Side-chain swaps in an antibody Fv against a Megasphaera flavodoxin family protein

The surface this Fv covered on its target, a flavodoxin family protein from Megasphaera, was a largely hydrophobic patch of beta strands and neighbouring helices, bordered by loops carrying acidic and polar side chains. All structures and changes in binding described here were computed, not measured.

Target: MNAIVVYSSQTGRTKQIAQAVVSGLPEGTPCVSVDEMPKDLSGYDCVFVGFWSDKDQADPKGQEALRQIKNDNVAVFCNPS

Starting Fv: VH: QVQLVQSGGEVKKPGASVKVSCKASGYSISKSILSWVRQAPGQGLEWMGWIYRMVGKEKYAQKVQGRVSMTIDTHTSTANMELRSLRSDDTAVYYCAKGPDLDFGSIFSDGMDVWGQGTTVTVSS VL: DVVMTQSPLSLPVTLGQPASISCRSSQSLVDFFGNSLLSWFQQRPGQSPRRLIYKASNRASGVPDRFSGSGSGTDFTLKISRVEAEDVGVYYCMQSRRSRFTFGGGTKVEIK

Folding the sequences together gives this model.
């Protein structure tokens, strides 16, 4: 079971949530910002995507990451505003 | 409190298009997955697709891929499903249904907990 | 796409007796969190469907406790402990484990 956590964070709040999420996952699970997201995610069984809510949508960088992610197993978490 | 109210029934000719509307109240329409499900007379439920505005994604059933478009207008809190190039076997009751608001978890884990009343679309020559 | 197979197609029951409906998926419905993403719906005559069970075994709000769901992975069961007249209708399982959802063919419950 092979996962990656990708987060988009402006103030650090979403990053803190991402760190908590990865702490519940297998040791060595990558936790990266959207700016460091690998272009090829096909090797992951699940992709966790964290974003903050911007006018009832994922924030702009979070939206772009979600657009690029084609995995069938996507879990999301949101920093509510 | 949470409610989905659909547009009225329609009669269409083969080759035409239909747009079915689903107005949401009592929650923000962007915050949950919204699915469209149809049921031909005397038949079972058939999932057509979903749209999830918060995450900017949609997915359609293979059978209708290329003929269907699903959109959300947040200003009017209305979801629309357009089905093009209608055939007689598209005659059905069309439902919209929402999943729960998502704080954390899989995009799809608890879909379709609130349903609209259904919209009858009849396609006849 | 995941194929969902229900049995039986028709289930005549006696009031007050138990009823059991089977659903089988062509693929495992277990997600990364260990939940089986299988829902059960009831459709009474002339009505919109209503969710009864989510994640294989959790009753939805307002659903009587005579309804229970069980199973994991690929094999699932909906049970009604004592059938009441209002339970007449068609019951559907649905998987949401894959991005394209699929329903079972339905099981029609009728009173004998």
């Amino acid at each position: 079971m092979n996962a990656i956590v990708v987060y988009s964070s402006q103030t650090g709040r979403t990053k803190q949530i991402a760190q908590a999420v990865v702490s519940g996952l297998p040791e060595g699970t990558p936790c990266v910002s959207v700016d460091e997201m690998p272009k090829d995610l096909s090797g992951y069984d699940c992709v966790f995507v964290g974003f903050w809510s911007d006018k009832d949508q994922a924030d702009p960088k979070g939206q772009e990451a979600l657009r690029q992610i084609k995995n069938d197993n996507v879990a999301v978490f949101c920093n509510p505003s | 409190q949470v409610q989905l109210v659909q547009s009225g029934g329609e009669v269409k000719k083969p080759g035409a298009s239909v747009k079915v509307s689903c107005k949401a109240s009592g929650y923000s329409i962007s915050k949950s997955i919204l699915s469209w499900v149809r049921q031909a007379p005397g038949q079972g439920l058939e999932w057509m697709g979903w749209i999830y505005r918060m995450v900017g994604k949609e997915k359609y059933a293979q059978k209708v891929q290329g003929r269907v478009s699903m959109t959300i207008d947040t200003h009017t809190s209305t979801a629309n499903m357009e089905l093009r190039s209608l055939r007689s076997d598209d005659t059905a009751v069309y439902y919209c249904a929402k999943g729960p608001d998502l704080d954390f978890g899989s995009i799809f884990s608890d879909g379709m907990d609130v349903w609209g009343q259904g919209t009858t679309v009849t396609v006849s020559s | 796409d995941v194929v969902m197979t229900q049995s039986p197609l028709s289930l005549p029951v006696t009031l007050g007796q138990p009823a059991s409906i089977s659903c089988r998926s062509s693929q495992s419905l277990v997600d990364f969190f260990g939940n089986s993403l299988l829902s059960w719906f009831q459709q009474r005559p002339g009505q919109s469907p209503r969710r009864l069970i989510y994640k294989a075994s959790n009753r939805a709000s307002g659903v009587p406790d005579r309804f229970s769901g069980s199973g994991s992975g690929t094999d699932f069961t909906l049970k009604i402990s004592r059938v009441e007249a209002e339970d007449v209708g068609v019951y559907y399982c649905m998987q949401s484990r894959r991005s394209r959802f699929t329903f079972g063919g339905g099981t029609k419950v009728e009173i004998k």

Residues are numbered sequentially along each chain. In the starting model, heavy-chain CDR-H3 ran along the target strand from Val74 to Phe77, while CDR-H1 and CDR-H2 met the loop around target Asp56. Light-chain CDR-L1 lay near target Phe48, and CDR-L3 faced target Asp72. This Fv was the initial working design.

The first mutant combined heavy-chain Lys57 to Asn, heavy-chain Asp103 to Tyr and light-chain Phe32 to Leu. Predicted affinity decreased sharply. Lys57 had hydrogen bonded to the backbone of target Leu66 and Ile69, Asp103 had only grazed the target, and Phe32 had nestled among target Met1, Ala3, Leu25, Cys46 and Phe48. Shorter side chains at 57 and 32 may have fallen short of those partners, but the mutant could not be placed reliably on the target, leaving the cause open.

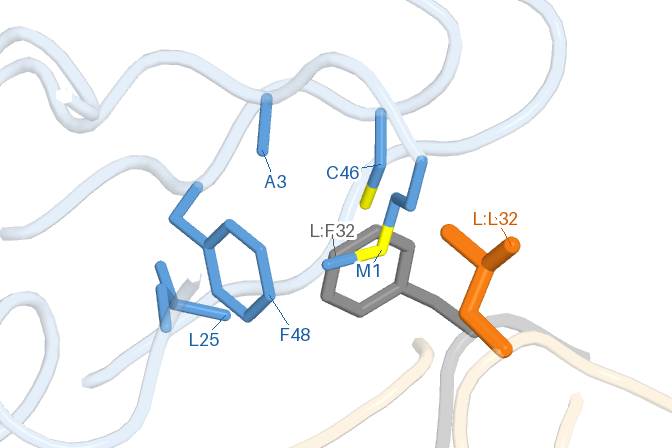
Light-chain Phe32 to Leu near target Met1, Leu25 and Phe48, with the old side chain gray, the new one orange and target residues blue. The close-ups each come from a single predicted structure, whose polar contacts are dashed; a bond that most other predictions lack is treated as absent in the text.

Heavy-chain Ser30 to Asn left predicted affinity about the same. Both side chains rested against target Asp56. Asn added a hydrogen bond to its backbone, and neighbouring heavy-chain Lys31 gained a salt bridge to it. Polar contacts compete with water, which may explain the lack of benefit, and the swap was not kept.

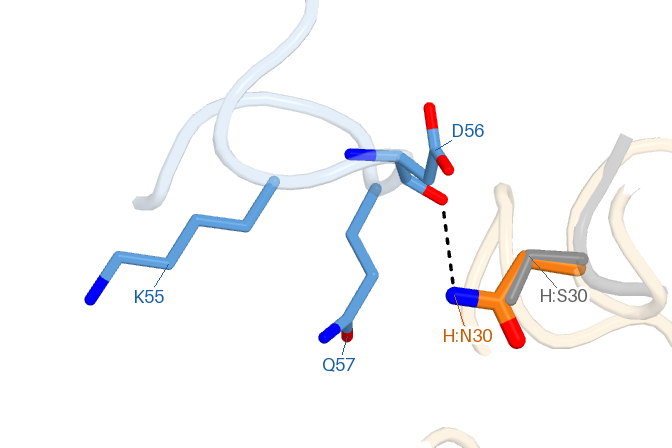
Heavy-chain Ser30 to Asn beside target Lys55, Asp56 and Gln57.

Heavy-chain Met54 to Gln, heavy-chain Gly105 to Leu and light-chain Phe32 to Gly came next. The mutant underperformed badly in silico and gave no dependable model of the complex. Met54 had lain against target Phe51, Asp56 and Gln57, and Gly105 had made a backbone hydrogen bond with target Val76. Any of the swaps could have hurt: Gln is more polar than Met, Leu adds bulk where the backbones had met, and Gly removes the light-chain ring altogether.

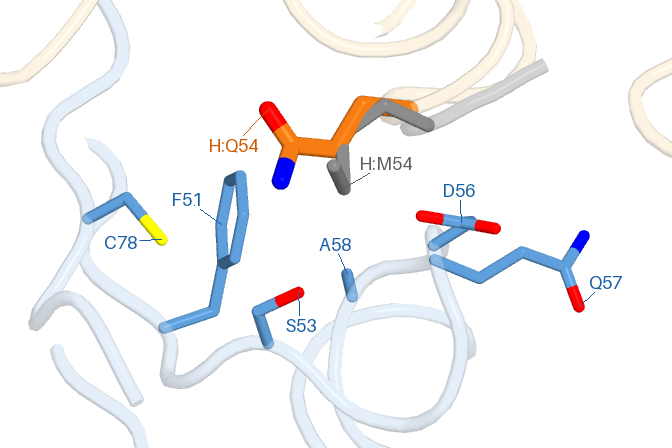
Heavy-chain Met54 to Gln among target Phe51, Asp56, Gln57 and Ala58.

With heavy-chain Arg53 to His, heavy-chain Ile107 to Tyr and light-chain Arg97 to Leu, the Fv was level with the working design by the score. His53 stayed against target Gln57 but lacked the arginine's hydrogen bond. Ile107 had touched target Val74 and Val76 and paired with the Val74 backbone, whereas Tyr only brushed Val74. Leu97 gave up a hydrogen bond to target Asn73, and light-chain Phe32 picked up target Pro26. The contacts did not explain why these losses cost so little, and none of the swaps was retained.

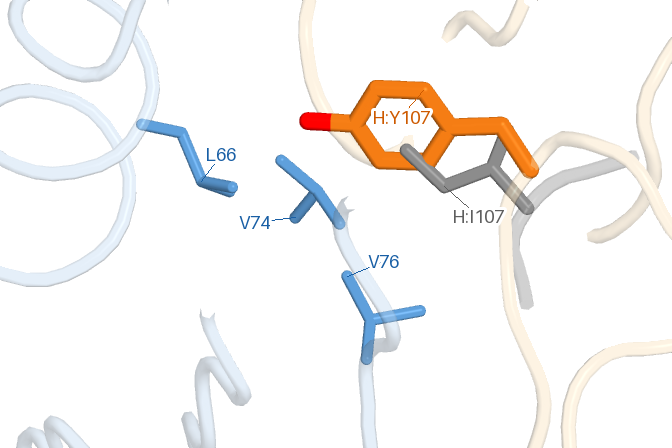
Heavy-chain Ile107 to Tyr near target Leu66, Val74 and Val76.

Another mutant carried heavy-chain Val55 to Met, heavy-chain Leu102 to Tyr and light-chain Phe33 to Met. It was far inferior by the score. The original residues had all made nonpolar contacts: Val55 with target Phe51 and Leu66, Leu102 with target Val76, and Phe33 with target Phe48 and Ala75. The replacements were also largely hydrophobic, so shape may have mattered, but there was no trustworthy pose in which to check.

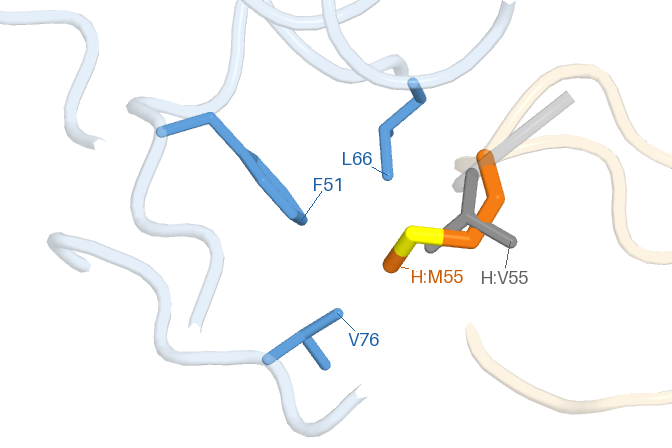
Heavy-chain Val55 to Met beside target Phe51, Leu66 and Val76.

Heavy-chain Ser28 to Thr made no appreciable difference to predicted affinity. The extra methyl group came with closer contact to target Asp56, which Ser had only skimmed. That apparently offered little beside a charged loop residue, and Ser stayed.

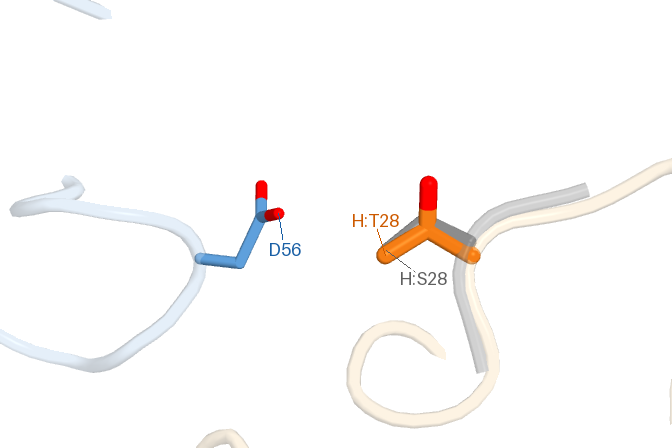
Heavy-chain Ser28 to Thr next to target Asp56.

Heavy-chain Asp103 to Glu performed on a par with the working design in silico. Asp had made glancing contact with target Val76, Phe77 and Cys78, and Glu just reached Val76. Lengthening an acid beside these nonpolar residues created no useful interaction in the model, and the swap was dropped.

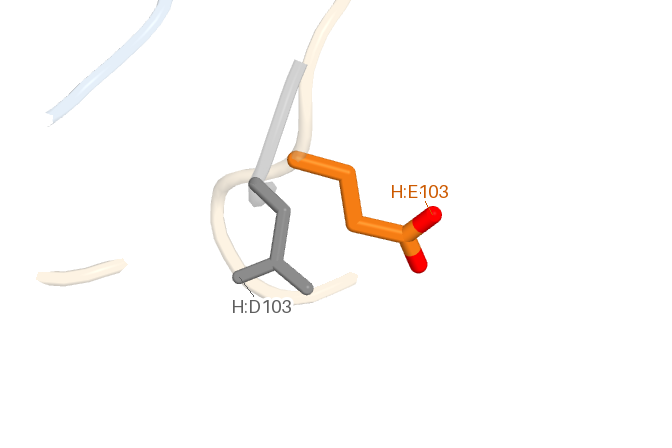
Heavy-chain Asp103 to Glu, with no target residue near enough to be drawn.

Heavy-chain Lys31 to Arg, heavy-chain Ser106 to Leu and light-chain Phe101 to Tyr were tried together. Predicted affinity increased, and this became the working design. Where Lys31 had hardly reached target Asp56, Arg lay against it and formed a salt bridge. Ser106 had made only faint contact with the target strand, but Leu settled onto Asn73 and Ala75, plausibly burying more of that surface. Neither residue at light-chain 101 held a lasting contact, and light-chain Phe32 lost its contact with target Phe48. The heavy-chain swaps were the likelier contributors, though neither was tested alone.

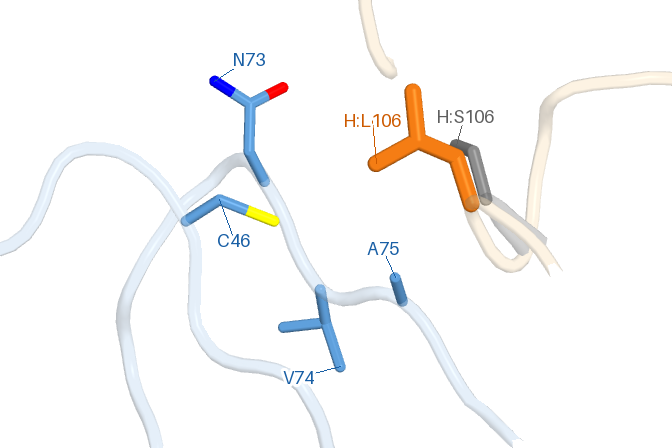
Heavy-chain Ser106 to Leu near target Cys46, Asn73, Val74 and Ala75.

On that background, heavy-chain Phe108 to His outperformed the working design in silico and was carried forward. Both rings only brushed target Asp72 and Asn73, although light-chain Ser99 gained a backbone hydrogen bond to Asp72. As a lone swap, His earned the credit, but its own contacts did not show why. A smaller, more polar ring may have suited this polar edge better.

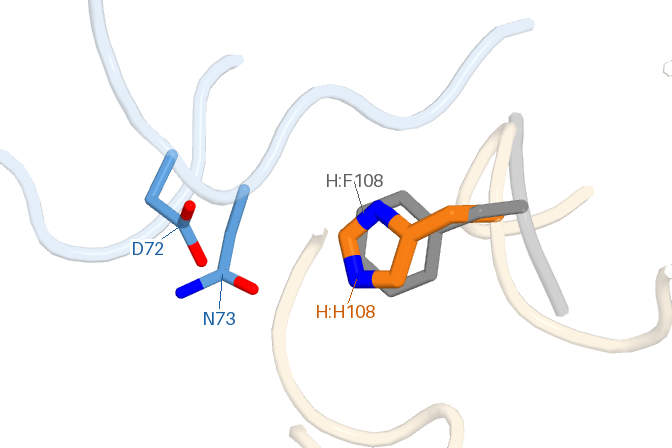
Heavy-chain Phe108 to His beside target Asp72 and Asn73.

The next mutant had three heavy-chain swaps: Met54 to Val, Leu106 to Tyr and His108 to Lys. Predicted affinity decreased by a large margin. Val54 kept the partners Met had, Tyr106 held target Ala75 but lost Asn73, and Lys108 gained a salt bridge and a hydrogen bond with target Asp72. Other heavy-chain contacts appeared too, while Ser28 lost a hydrogen bond to target Asp56. These contacts did not account for the drop. Branched Val or bulky Tyr may have fitted poorly, or Lys may have paid heavily for shedding water.

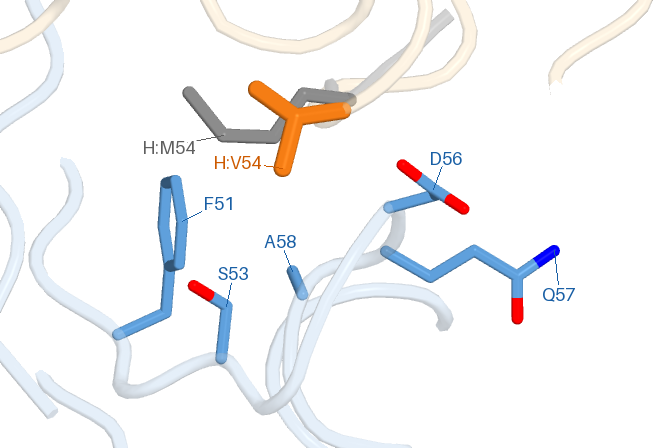
Heavy-chain Met54 to Val among target Phe51, Asp56, Gln57 and Ala58.

Heavy-chain Arg31 to Ser, Ile107 to Tyr and His108 to Tyr gave a mutant that was inferior by the score. Ser31 no longer reached target Asp56. Tyr107 preserved the isoleucine's contacts with target Val74 and Val76 this time, and Tyr108 hydrogen bonded to the backbone of target Asp72. Elsewhere, heavy-chain Leu106 gained target Val74, but heavy-chain Ser28, Val55 and Lys57 lost links to target Asp56, Phe51 and Ile69, respectively. Since Tyr107 had appeared in a neutral mutant, suspicion fell more on 31 and 108.

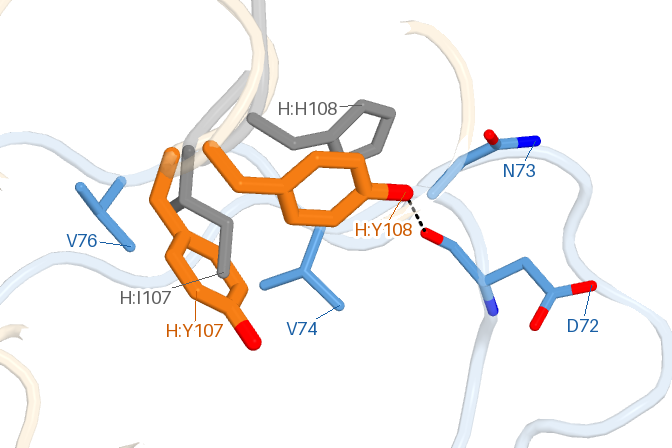
Heavy-chain Ile107 to Tyr and His108 to Tyr along target Asp72, Asn73, Val74 and Val76.

After heavy-chain Ser28 to Gln, heavy-chain Leu102 to Arg and light-chain Phe33 to Trp, predicted affinity was essentially unchanged. Gln28 touched target Asp56 without the serine's hydrogen bond, while heavy-chain Ser30 gained one to that residue's backbone. Leu102 was only skimming target Val76 in this comparison, and Arg did likewise. Trp33 leaned on target Phe48 as Phe had, suggesting that either aromatic ring could serve. The working design stayed as it was.

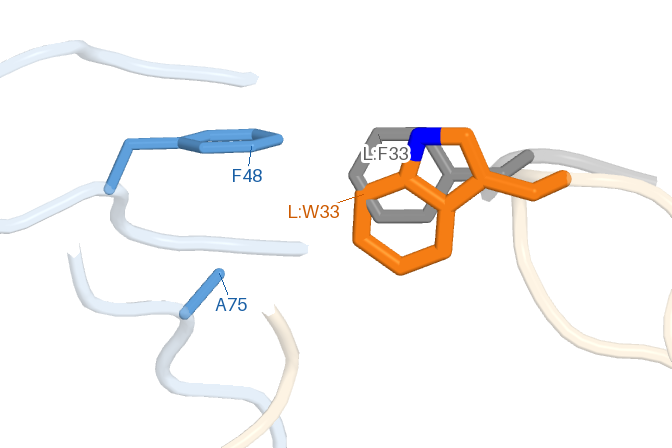
Light-chain Phe33 to Trp near target Phe48 and Ala75.

A light-chain mutant combined Asn35 to Asp, Arg97 to Gln and Ser99 to Val. It was superior by the score and became the working design. Position 35 had no persistent target contact before or after. Gln97 only grazed target Asn73, to which Arg had hydrogen bonded, and Val99 replaced the serine's hydrogen bonding to target Asp72 with simple packing. Those polar bonds may have been worth little more than bonds to water, but the gain could not be assigned to any one swap.

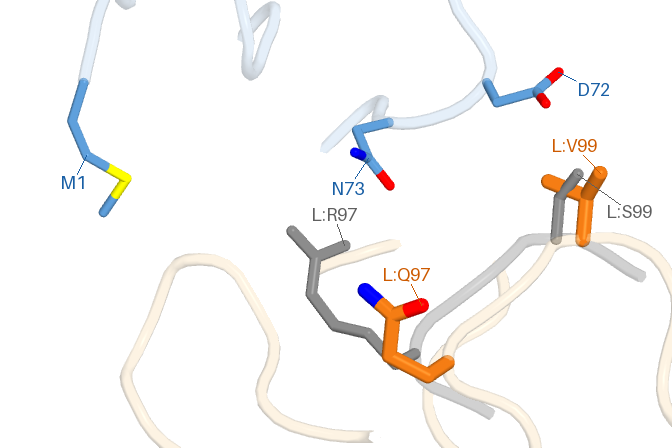
Light-chain Ser99 to Val and Arg97 to Gln near target Met1, Asp72 and Asn73.

Heavy-chain Leu106 to Asn and His108 to Asn were then joined by the reversal of light-chain Val99 to Ser. This mutant greatly underperformed in silico. Asn106 made only slight contact where Leu had covered target Asn73 and Ala75, and Asn108 just reached target Asp72. Ser99 recovered its hydrogen bonding to Asp72, and light-chain Arg98 formed a salt bridge there, without rescuing the result. Asn is close to Leu in size, so lost hydrophobic contact at 106 was a plausible cause, although the other swaps may have shared the blame.

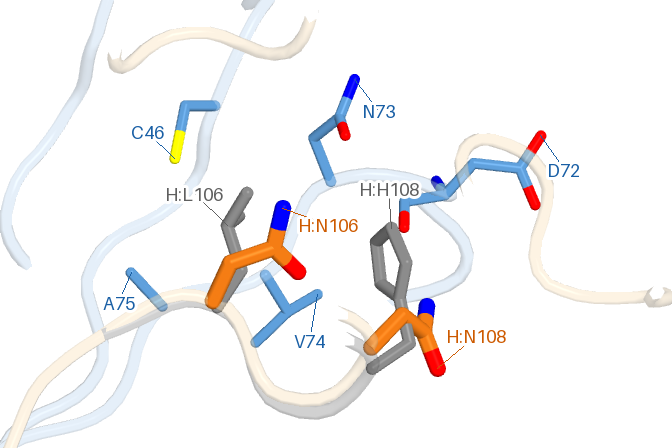
Heavy-chain Leu106 to Asn and His108 to Asn along target Asp72, Asn73, Val74 and Ala75.

Heavy-chain Ser28 to Ile, Arg31 to Lys and Arg53 to Phe roughly tied with the working design by the score and were not adopted. Lys31 maintained the salt bridge to target Asp56, suggesting that either positive side chain would do. Ile28 and Phe53 lost hydrogen bonds but stayed against target Asp56 and Gln57, respectively, and heavy-chain Ser30 gained a bond to the Asp56 backbone.

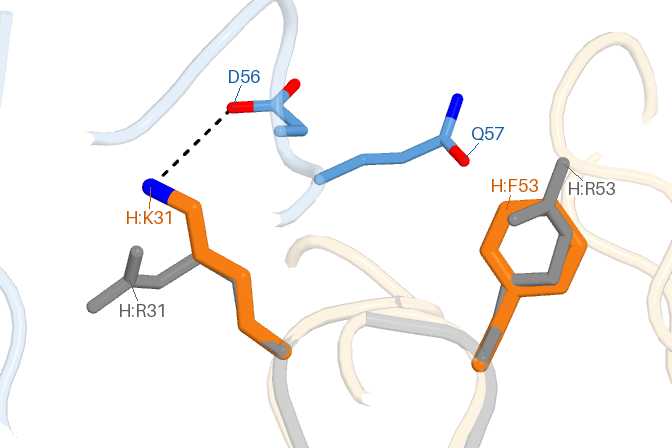
Heavy-chain Arg31 to Lys and Arg53 to Phe beside target Asp56 and Gln57.

The best design overall carried heavy-chain Lys31 to Arg, Ser106 to Leu and Phe108 to His, with light-chain Asn35 to Asp, Arg97 to Gln, Ser99 to Val and Phe101 to Tyr. Its predicted affinity was far above that of the starting Fv, and its interface was modelled with confidence.

Final Fv: VH: QVQLVQSGGEVKKPGASVKVSCKASGYSISRSILSWVRQAPGQGLEWMGWIYRMVGKEKYAQKVQGRVSMTIDTHTSTANMELRSLRSDDTAVYYCAKGPDLDFGLIHSDGMDVWGQGTTVTVSS VL: DVVMTQSPLSLPVTLGQPASISCRSSQSLVDFFGDSLLSWFQQRPGQSPRRLIYKASNRASGVPDRFSGSGSGTDFTLKISRVEAEDVGVYYCMQSQRVRYTFGGGTKVEIK

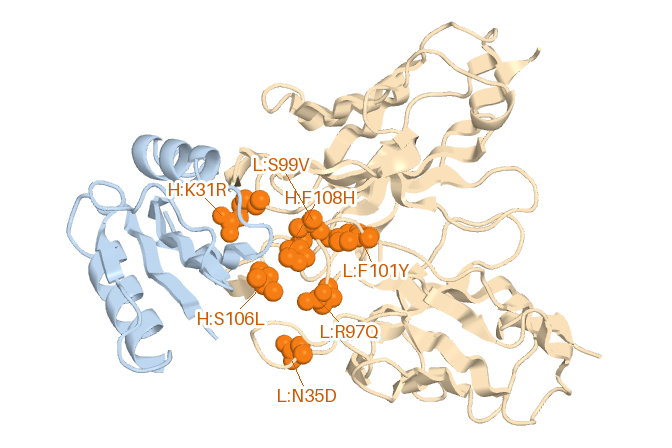
The whole final complex, with the target pale blue, the binder pale orange and side chains that differ from the start shown as orange spheres.

For this target, the predictions favored a closely fitted hydrophobic centre. In the heavy chain, Phe104 met target Val21, Phe48 and Phe77, Gly105 and Ile107 paired with the target strand's backbone, and Leu106 covered target Asn73 and Ala75. Heavy-chain Met54 and Val55 sat on target Phe51, with Lys57 bonding to the backbone of target Leu66 and Ile69. Light-chain Phe32 and an aromatic ring at 33 covered the patch around target Phe48. Support for these choices came from contacts and combined swaps, and Phe104 was never varied.

At the rim, the predictions favored Arg or Lys at heavy-chain 31 opposite target Asp56, and His at heavy-chain 108 near target Asp72, the only gain traced to a single swap. Light-chain Asp35, Gln97 and Val99 were favored as a set, while heavy-chain 28, 30 and 53 tolerated the alternatives tried. The predictions went against mutants that shrank light-chain Phe32, replaced heavy-chain Met54, Val55, Lys57 or Gly105, or put Tyr or Asn at heavy-chain 106, though each came with other swaps. Extra hydrogen bonds and salt bridges at the edge were not, on their own, a reliable route to higher predicted affinity.